Target, a bacterial ribose-5-phosphate isomerase (possibly a single domain): MGAKPRKRTTADAPVRHGHHHVYVIRLDGAVVSHKSFRDANPQHHLLKACVYVGMTGLTPEERFRQHKRGYKSGKYVQQYGERLLPHLYDRYNPMTYREAVLREKRLTAHLRSLGFGVWQN

Starting binder, a 124-residue nanobody: QVQLQESGGGLVQAGGSLRLSCAASGRTSSILFMGWFRQAPGKEREFVAAVLVSFGITYYADSVKGRFTISRDNAKNTVFLQMNSLKPEDTAVYYCAGILKSSSSDSDDYPVYWGKGTQVTVSS

Predicted starting complex, target first:
């Protein structure tokens, strides 16, 4: 019989594998002037921020810099992106590619359920 | 910064109408939305209606759609809430709100200015 894996305690941080990250960028509220943004966000609560949710094989900080300089920028992110909101995503990173794809969808849905306006590509 | 002054509240019988006004003054150029929230005793403040000031696009809570109409005057610093077919459930303090476009603060959400509120009472 092989040795059992060491049991994880509640004090241990989860061991995460992979090099992919989800991230959230706060957008300037003027983004609501765009019909495509409004159509994607019929339940946006007007007191809640507008955000972009993305996934990357880079750090969120490096990917944000790419957005702002126009390299493969997400729609609205170069023009309206203001800053990262790490408290909304740090706990999930890093992940495998497949995990990040799923997390991006779940995070988008979760933020919309809290009333945020959300854009994702 | 921004000051908001409501007027037009009062007592009305069910089925009646009222028109609320909210005048904005001060540094109004940064306002993204102007609108109305309401709060009944013992309840949380709830969204009623808003207009996206640059484009005139309107938003309504489901509970007021078809009965309430938000509009903005040509001066763009005053919004109105026409409340028709009023019900006792509409009884509340109505607050004007101005929601700003952006802020340099660390807050996730946009800053909001509130008026002092105006009482609307709908008797059955």
């Amino acid at each position: 019989m092989g040795a059992k894996p060491r049991k994880r305690t509640t004090a241990d941080a989860p061991v995460r594998h992979g090099h992919h990250h989800v991230y959230v960028i706060r957008l300037d509220g003027a983004v609501v002037s765009h019909k495509s943004f409004r159509d994607a966000n019929p339940q946006h609560h007007l007191l809640k921020a507008c955000v972009y949710v993305g996934m990357t094989g880079l750090t969120p900080e490096e990917r944000f810099r790419q957005h702002k300089r126009g390299y493969k920028s997400g729609k609205y992110v170069q023009q309206y992106g203001e800053r990262l909101l790490p408290h909304l995503y740090d706990r999930y990173n890093p992940m495998t590619y497949r995990e990040a794809v799923l997390r991006e969808k779940r995070l988008t849905a979760h933020l919309r359920s809290l009333g945020f306006g959300v854009w994702q590509n | 910064q921004v000051q908001l002054q409501e007027s037009g509240g009062g007592l009305v019988q069910a089925g009646g109408s009222l028109r609320l006004s909210c005048a904005a003054s001060g540094r109004t150029s940064s306002i993204l939305f102007m609108g109305w929230f309401r709060q009944a005793p013992g309840k949380e403040r709830e969204f009623v209606a808003a207009v996206l000031v640059s484009f005139g696009i309107t938003y309504y809570a489901d509970s007021v759609k078809g009965r309430f109409t938000i509009s903005r005057d040509n001066a763009k610093n005053t919004v109105f809430l026409q409340m028709n077919s009023l019900k006792p459930e509409d009884t509340a303090v109505y607050y004007c709100a101005g929601i700003l476009k952006s802020s340099s603060s660390d807050s996730d959400d946009y800053p909001v200015y509130w008026g002092k509120g105006t009482q609307v009472t709908v008797s059955s």

The site centers on a target loop bearing Leu46, Leu47, Lys48 and Ala49, whose leucines meet hydrophobic residues of the binder's framework and CDRs. CDR1 and CDR2 cover the target's helical Gly29, Val32 and Ser33, while CDR3 also reaches its Arg26, Glu82, Arg83 and His87. Numbering is sequential along each chain and follows no antibody scheme. All structures and binding outcomes are computed predictions, not measurements.

Trial 1 makes the binder replacements p.Leu32Phe/p.Lys101Tyr. Leu32 in CDR1 rests against target Gly29 and Val32, and Lys101 in CDR3 shares a backbone hydrogen bond with Gly29. With both in place, the binder is predicted to underperform the starting design. Phe32 additionally reaches target Ala30, and Tyr101 meets target Asp28, but the Gly29 bond and two other CDR3 hydrogen bonds disappear, which may outweigh the gains.

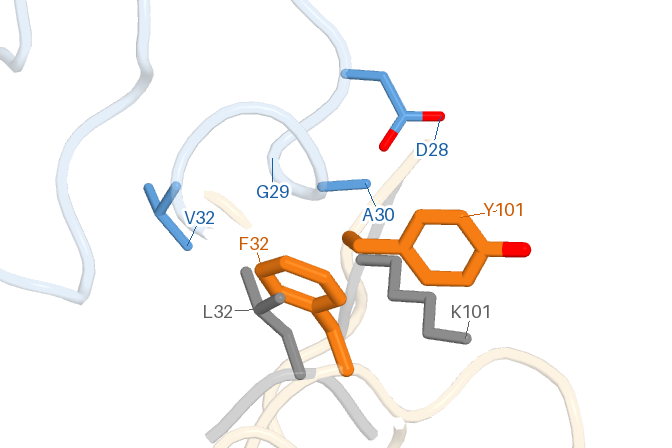
Replacements p.Leu32Phe/p.Lys101Tyr near target Asp28, Gly29, Ala30 and Val32, with old side chains gray, new ones orange and target residues blue. The close-ups each come from a single predicted structure, whose polar contacts are dashed; the text follows the consensus of the predictions, so the two can differ.

Trial 2 tests p.Ser107Ile in CDR3, where the serine's backbone hydrogen-bonds to target Arg26 and Arg83. Predicted affinity decreases relative to the starting design. Ile107 keeps only the Arg26 bond, and binder Asp106 and Asp109 each lose a hydrogen bond, suggesting that the branched side chain distorts the loop.

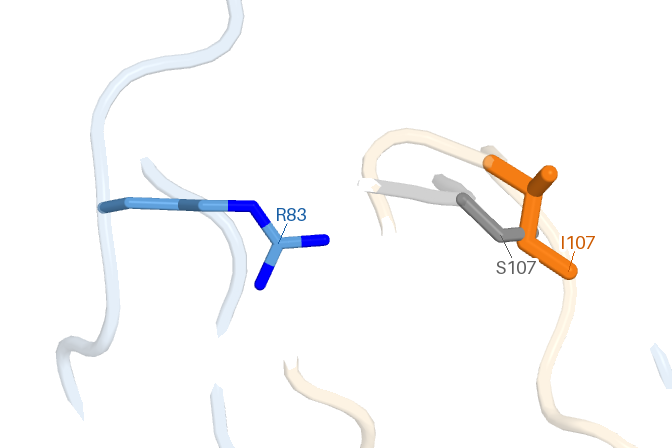
Replacement p.Ser107Ile beside target Arg83.

Trial 3, p.Ser102Tyr, replaces a CDR3 serine hydrogen-bonded to target Glu82. If it is introduced, binding is expected to weaken. Tyr102 loses that bond and only grazes target Arg26, probably because its hydroxyl sits too far out to substitute for serine's.

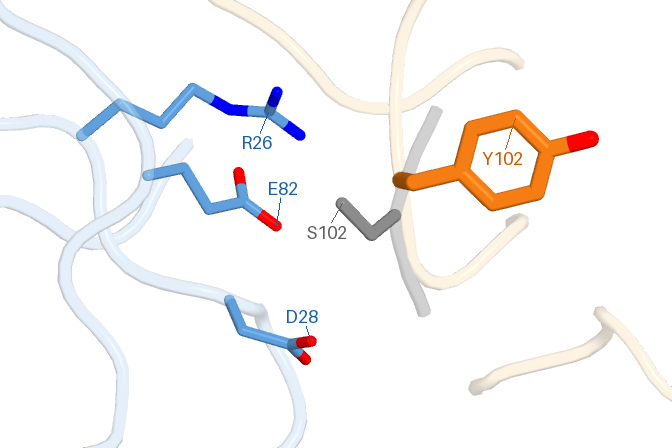
Replacement p.Ser102Tyr with target Arg26, Asp28 and Glu82.

Trial 4 makes p.Phe55Leu in CDR2, where the ring lies against target Ser33. With leucine in place, the binder is predicted to outbind the starting design, and the replacement is kept. Leu55 still meets Ser33, while binder Asp108 gains contact with target Phe116 and binder Asp106 loses its bond to target Arg83. A smaller hydrophobic group may fit the helix surface more easily.

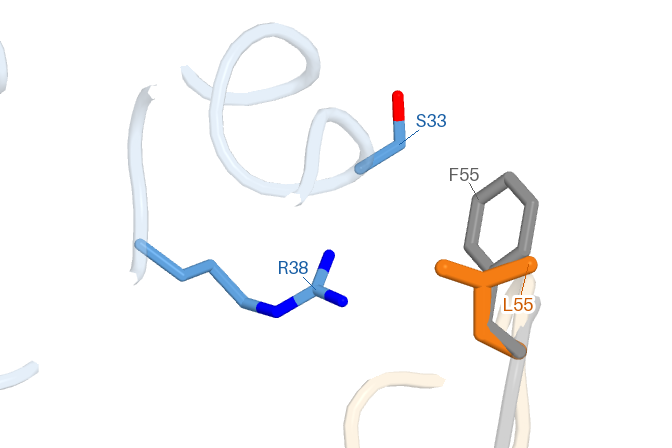
Replacement p.Phe55Leu with target Ser33 and Arg38.

Trial 5 tests p.Leu52Tyr/p.Leu55Trp, at CDR2 leucines touching target Val32 and Ser33, respectively. Modelled affinity falls sharply relative to the best design so far. Tyr52 leaves Val32 for target Ala30 and Ser33, and Trp55 finds no stable partner. The rings may be too bulky here, though their effects are not separated.

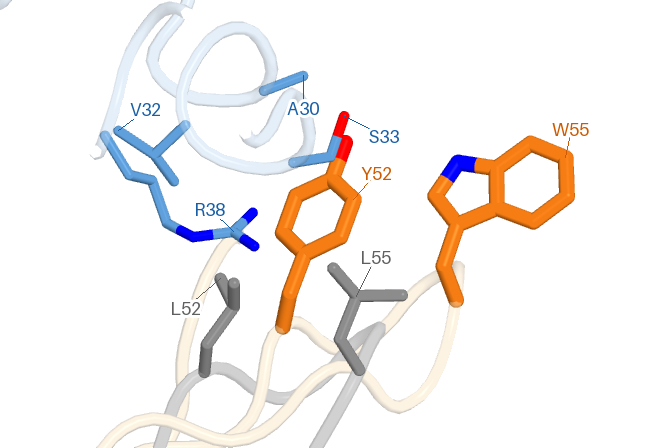
Replacements p.Leu52Tyr/p.Leu55Trp with target Ala30, Val32, Ser33 and Arg38.

Trial 6 is p.Ile57Trp/p.Ser103Glu. Ile57 in CDR2 contacts target Arg38, and the backbone of Ser103 in CDR3 bonds to target Arg26. If the pair is introduced, binding is expected to weaken greatly. Trp57 still meets Arg38, but Glu103 makes no lasting contact and binder Lys101 loses its bond to target Gly29. A displaced CDR3 is plausible, although either replacement could be responsible.

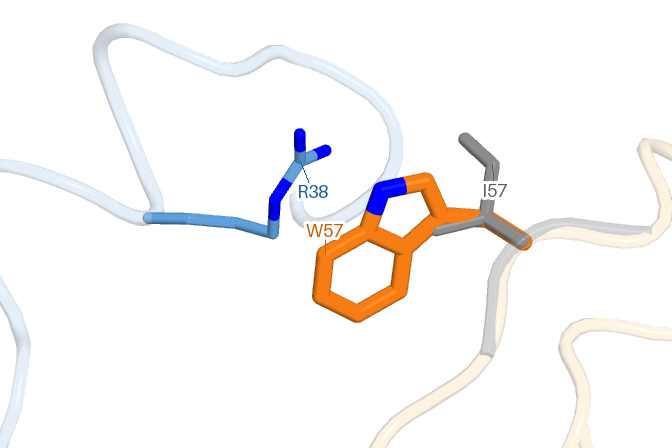
Replacement p.Ile57Trp beside target Arg38, with the old binder laid onto the new pose.

Trial 7, p.Tyr59Val, shortens a CDR2 side chain resting on target Leu46. With valine in place, the binder is predicted to fall far short of the best design so far. Val59 has no persistent target contact, so the ring's reach over this hydrophobic residue probably matters.

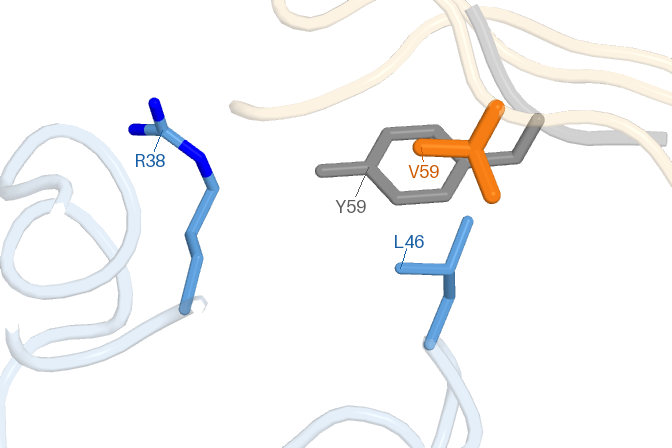
Replacement p.Tyr59Val with target Arg38 and Leu46.

Trial 8 makes p.Asp109Glu in CDR3. The aspartate forms a salt bridge with target Lys48 and a hydrogen bond to the backbone of target Ala49. Predicted affinity increases relative to the best design so far, and Glu109 is carried forward. It gives up both polar interactions and lies along target Leu47 and Lys48, while binder Asp108 and Tyr110 gain backbone-to-backbone bonds with target Ala49 and Leu47. Better pairing of the two loops may explain the gain.

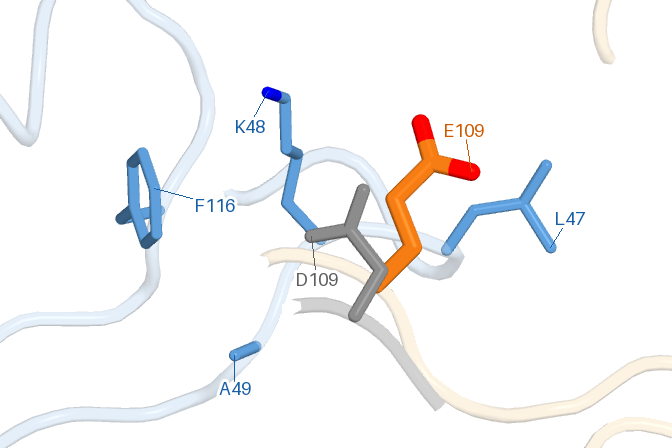
Replacement p.Asp109Glu with target Leu47, Lys48, Ala49 and Phe116.

Trial 9 tests p.Ser54Thr/p.Lys101Ile. Ser54 in CDR2 brushes target Ser33, and Lys101 has its backbone bond with target Gly29. If both are introduced, binding is expected to weaken. Thr54 makes no consistent contact and Ile101 keeps the bond, small changes that do not explain the decline.

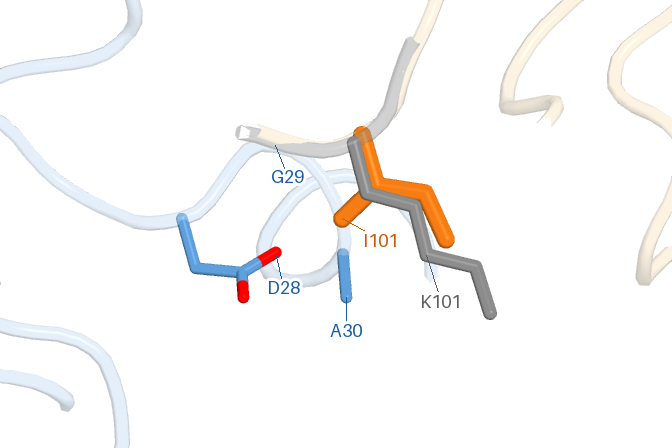
Replacement p.Lys101Ile with target Asp28, Gly29 and Ala30.

Trial 10, p.Leu52Val, trims the side chain covering target Val32. With it in place, the binder is predicted to underperform the best design so far by a wide margin. Val52 scarcely reaches Val32, binder Leu32 loses it too, and CDR3 bonds to target Gly29 and Glu82 vanish. Leucine's length seems to help seat the surrounding interface.

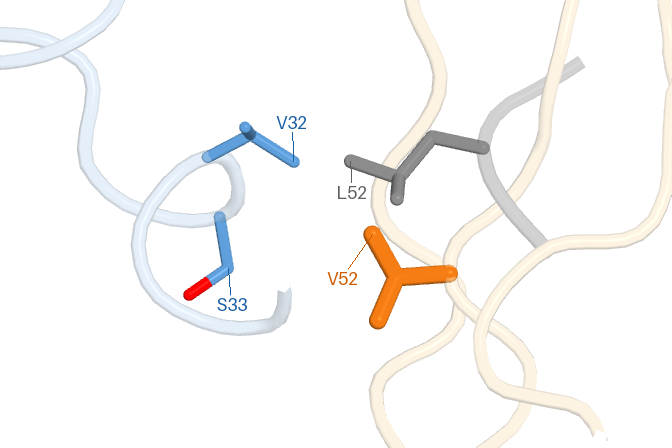
Replacement p.Leu52Val with target Val32 and Ser33.

Trial 11 is p.Phe33Tyr/p.Tyr110Leu. Phe33 in CDR1 touches target Val32 and Leu46. Tyr110 in CDR3 lies among target Arg26, Gly29 and Lys48 to Cys50, and hydrogen-bonds to the target backbone at Leu27, Gly29, Leu47 and Cys50. Computed affinity rises relative to the best design so far, and both replacements are kept. Tyr33 retains Leu46, and Leu110 only the backbone bond with Leu47. Binder Asp106 gains target Leu85, while binder Glu109 leaves Leu47 and Lys48. These changes, mostly losses, do not explain the improvement, and neither replacement can be credited alone.

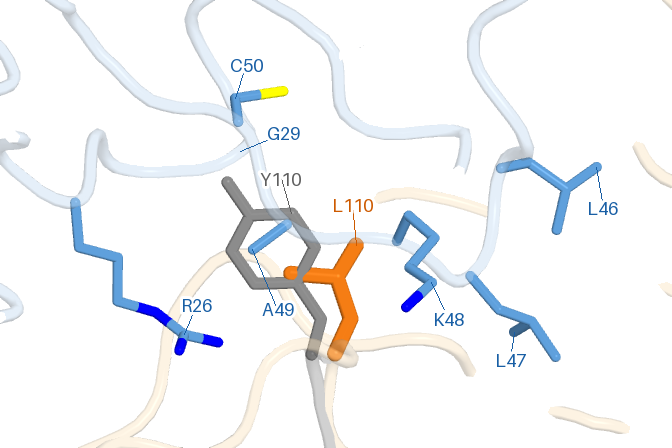
Replacement p.Tyr110Leu with target Arg26, Gly29 and Leu46 to Cys50.

Trial 12 tests p.Ser54Ile/p.Glu109Phe. Ser54 now hydrogen-bonds to target Ser33, and the Glu109 backbone to target Arg26. If the pair is introduced, binding is expected to stay about the same, and it is not retained. Ile54 loses its bond, whereas Phe109 keeps its own and adds contact with target Leu47 and Lys48. The loss and gain may cancel.

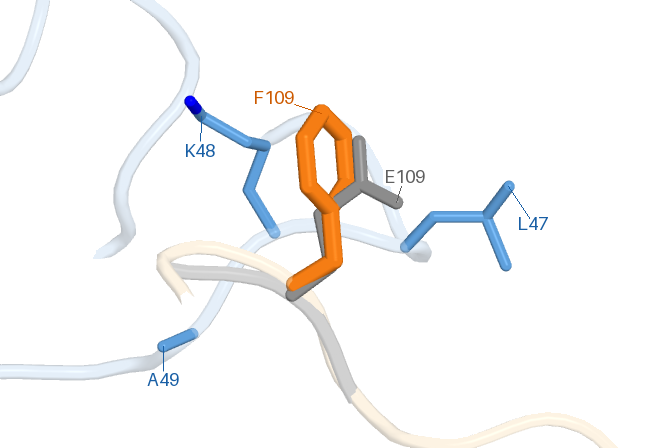
Replacement p.Glu109Phe with target Leu47, Lys48 and Ala49.

Trial 13 makes p.Ser104Lys/p.Glu109Asn in CDR3, where Ser104 skims target Arg83 and the Glu109 backbone bonds to target Arg26. With both in place, the binder is predicted to match the best design so far, which stands. Both interactions persist, and binder Leu110 gains contact with target Leu47 and Ala49. Position 109 apparently needs no negative charge in this setting.

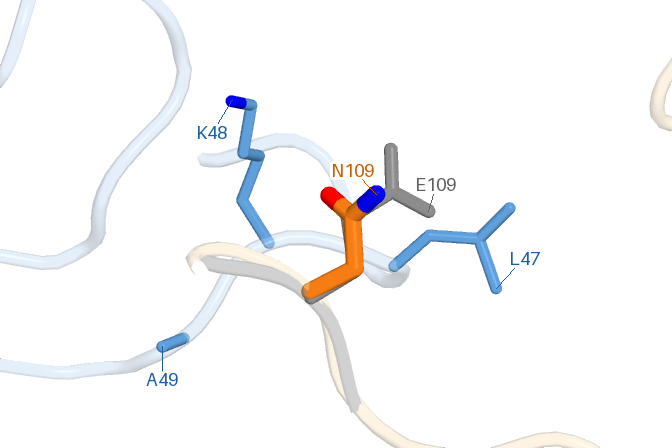
Replacement p.Glu109Asn with target Leu47, Lys48 and Ala49.

Trial 14, p.Tyr33Asn/p.Leu52Phe, alters residues touching target Leu46 and Val32, respectively. Predicted affinity drops steeply relative to the best design so far. Both contacts survive and Phe52 also reaches target Ser33, but binder Ser54 loses its bond there. Crowding at the helix or poorer cover of Leu46 by a small polar residue could each contribute.

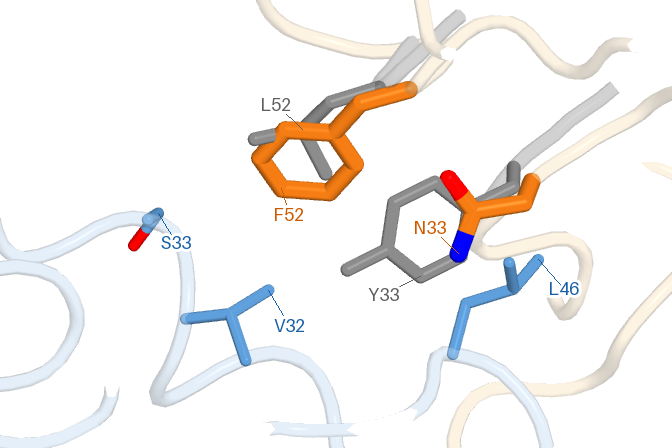
Replacements p.Tyr33Asn/p.Leu52Phe with target Val32, Ser33 and Leu46.

Trial 15 tests p.Leu32Phe alone, at the leucine lying against target Gly29 and Val32. If it is introduced, binding is expected to weaken. Phe32 again adds target Ala30, while the bond between binder Ser54 and target Ser33 is lost. The larger ring may shift the binder along the helix.

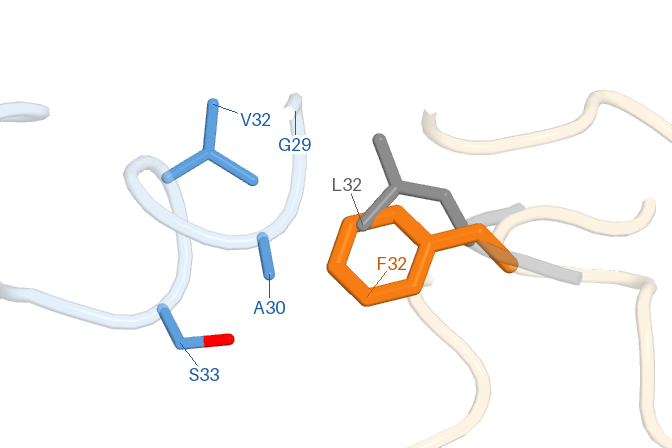
Replacement p.Leu32Phe with target Gly29, Ala30, Val32 and Ser33.

Trial 16, p.Leu32Ile, places an isomer at the same contact with target Gly29 and Val32. With it in place, the binder is predicted to underperform the best design so far. Ile32 keeps Gly29 but misses Val32, suggesting that shape matters as well as hydrophobicity.

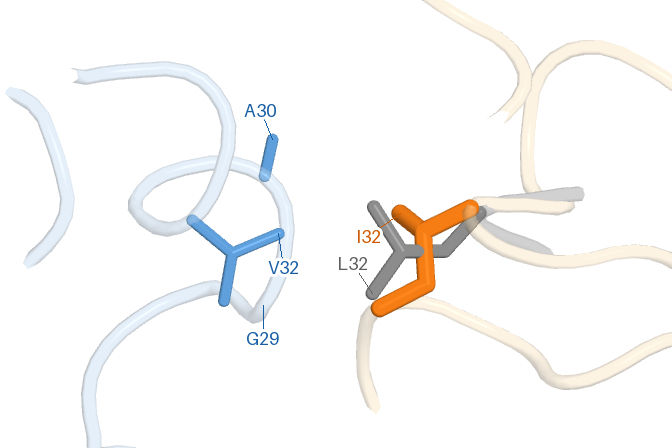
Replacement p.Leu32Ile with target Gly29, Ala30 and Val32.

Trial 17 is p.Leu32His/p.Ser102Tyr, changing that leucine and the serine bonded to target Glu82. Modelled affinity decreases greatly relative to the best design so far. His32 hydrogen-bonds to the backbone of target Gly29 but loses Val32, and Tyr102 makes only glancing contacts. Giving up both a hydrophobic contact and the Glu82 bond probably outweighs the new bond.

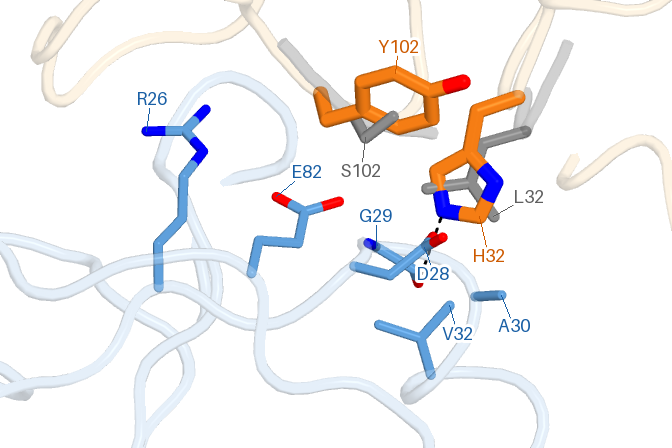
Replacements p.Leu32His/p.Ser102Tyr with target Arg26, Asp28, Gly29, Val32 and Glu82.

Trial 18 isolates p.Lys101Ile, at the residue whose backbone pairs with target Gly29. If it is introduced, binding is expected to weaken. Ile101 preserves the bond, so the contacts offer no explanation, though lysine's positive charge may suit nearby target Asp28.

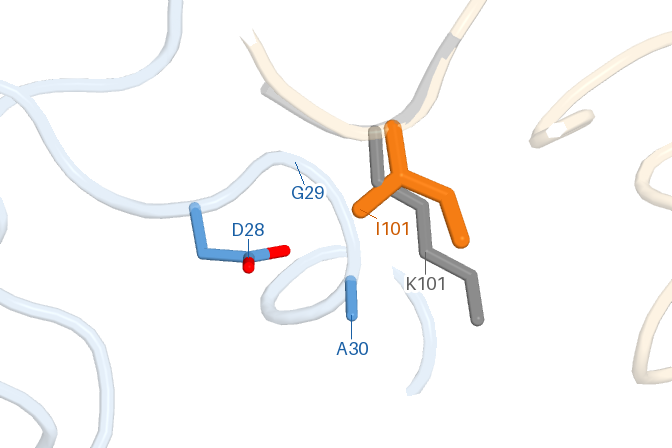
Replacement p.Lys101Ile with target Asp28, Gly29 and Ala30.

The best design overall carries p.Phe33Tyr/p.Phe55Leu/p.Asp109Glu/p.Tyr110Leu. It is predicted to bind far better than the starting design, and its interface is modelled with confidence.

Final binder: QVQLQESGGGLVQAGGSLRLSCAASGRTSSILYMGWFRQAPGKEREFVAAVLVSLGITYYADSVKGRFTISRDNAKNTVFLQMNSLKPEDTAVYYCAGILKSSSSDSDELPVYWGKGTQVTVSS

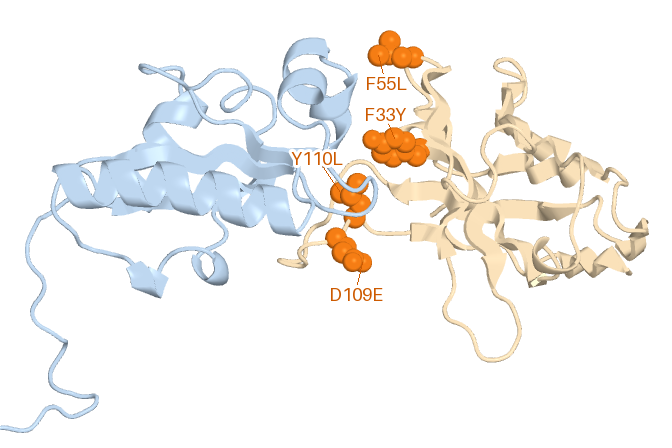
The whole final complex, with the target pale blue, the binder pale orange and side chains that differ from the start as orange spheres.

Against this target, the predictions favor closely fitted hydrophobic side chains at the helix: leucines at binder positions 32, 52 and 55, facing target Gly29, Val32 and Ser33. They also favor aromatic cover of target Leu46, most clearly by binder Tyr59, which Tyr33 and Phe47 accompany. Binder Phe37 and Ile99 cover target Leu47 but, like Phe47, are untested.

In CDR3, the favored pattern is Lys101, small polar serines at 102 and 107, and backbone pairing with target Gly29, Leu47 and Ala49. Glutamate is preferred to aspartate at binder position 109, which later tolerates phenylalanine or asparagine in paired replacements. Leu110 is supported only together with Tyr33. The predictions argue against shortening binder residues 52 or 59, reshaping Leu32, and adding bulk at 102 or 107. On the weaker evidence of paired replacements, they also disfavor aromatic rings at 52 and tryptophan at 55 or 57.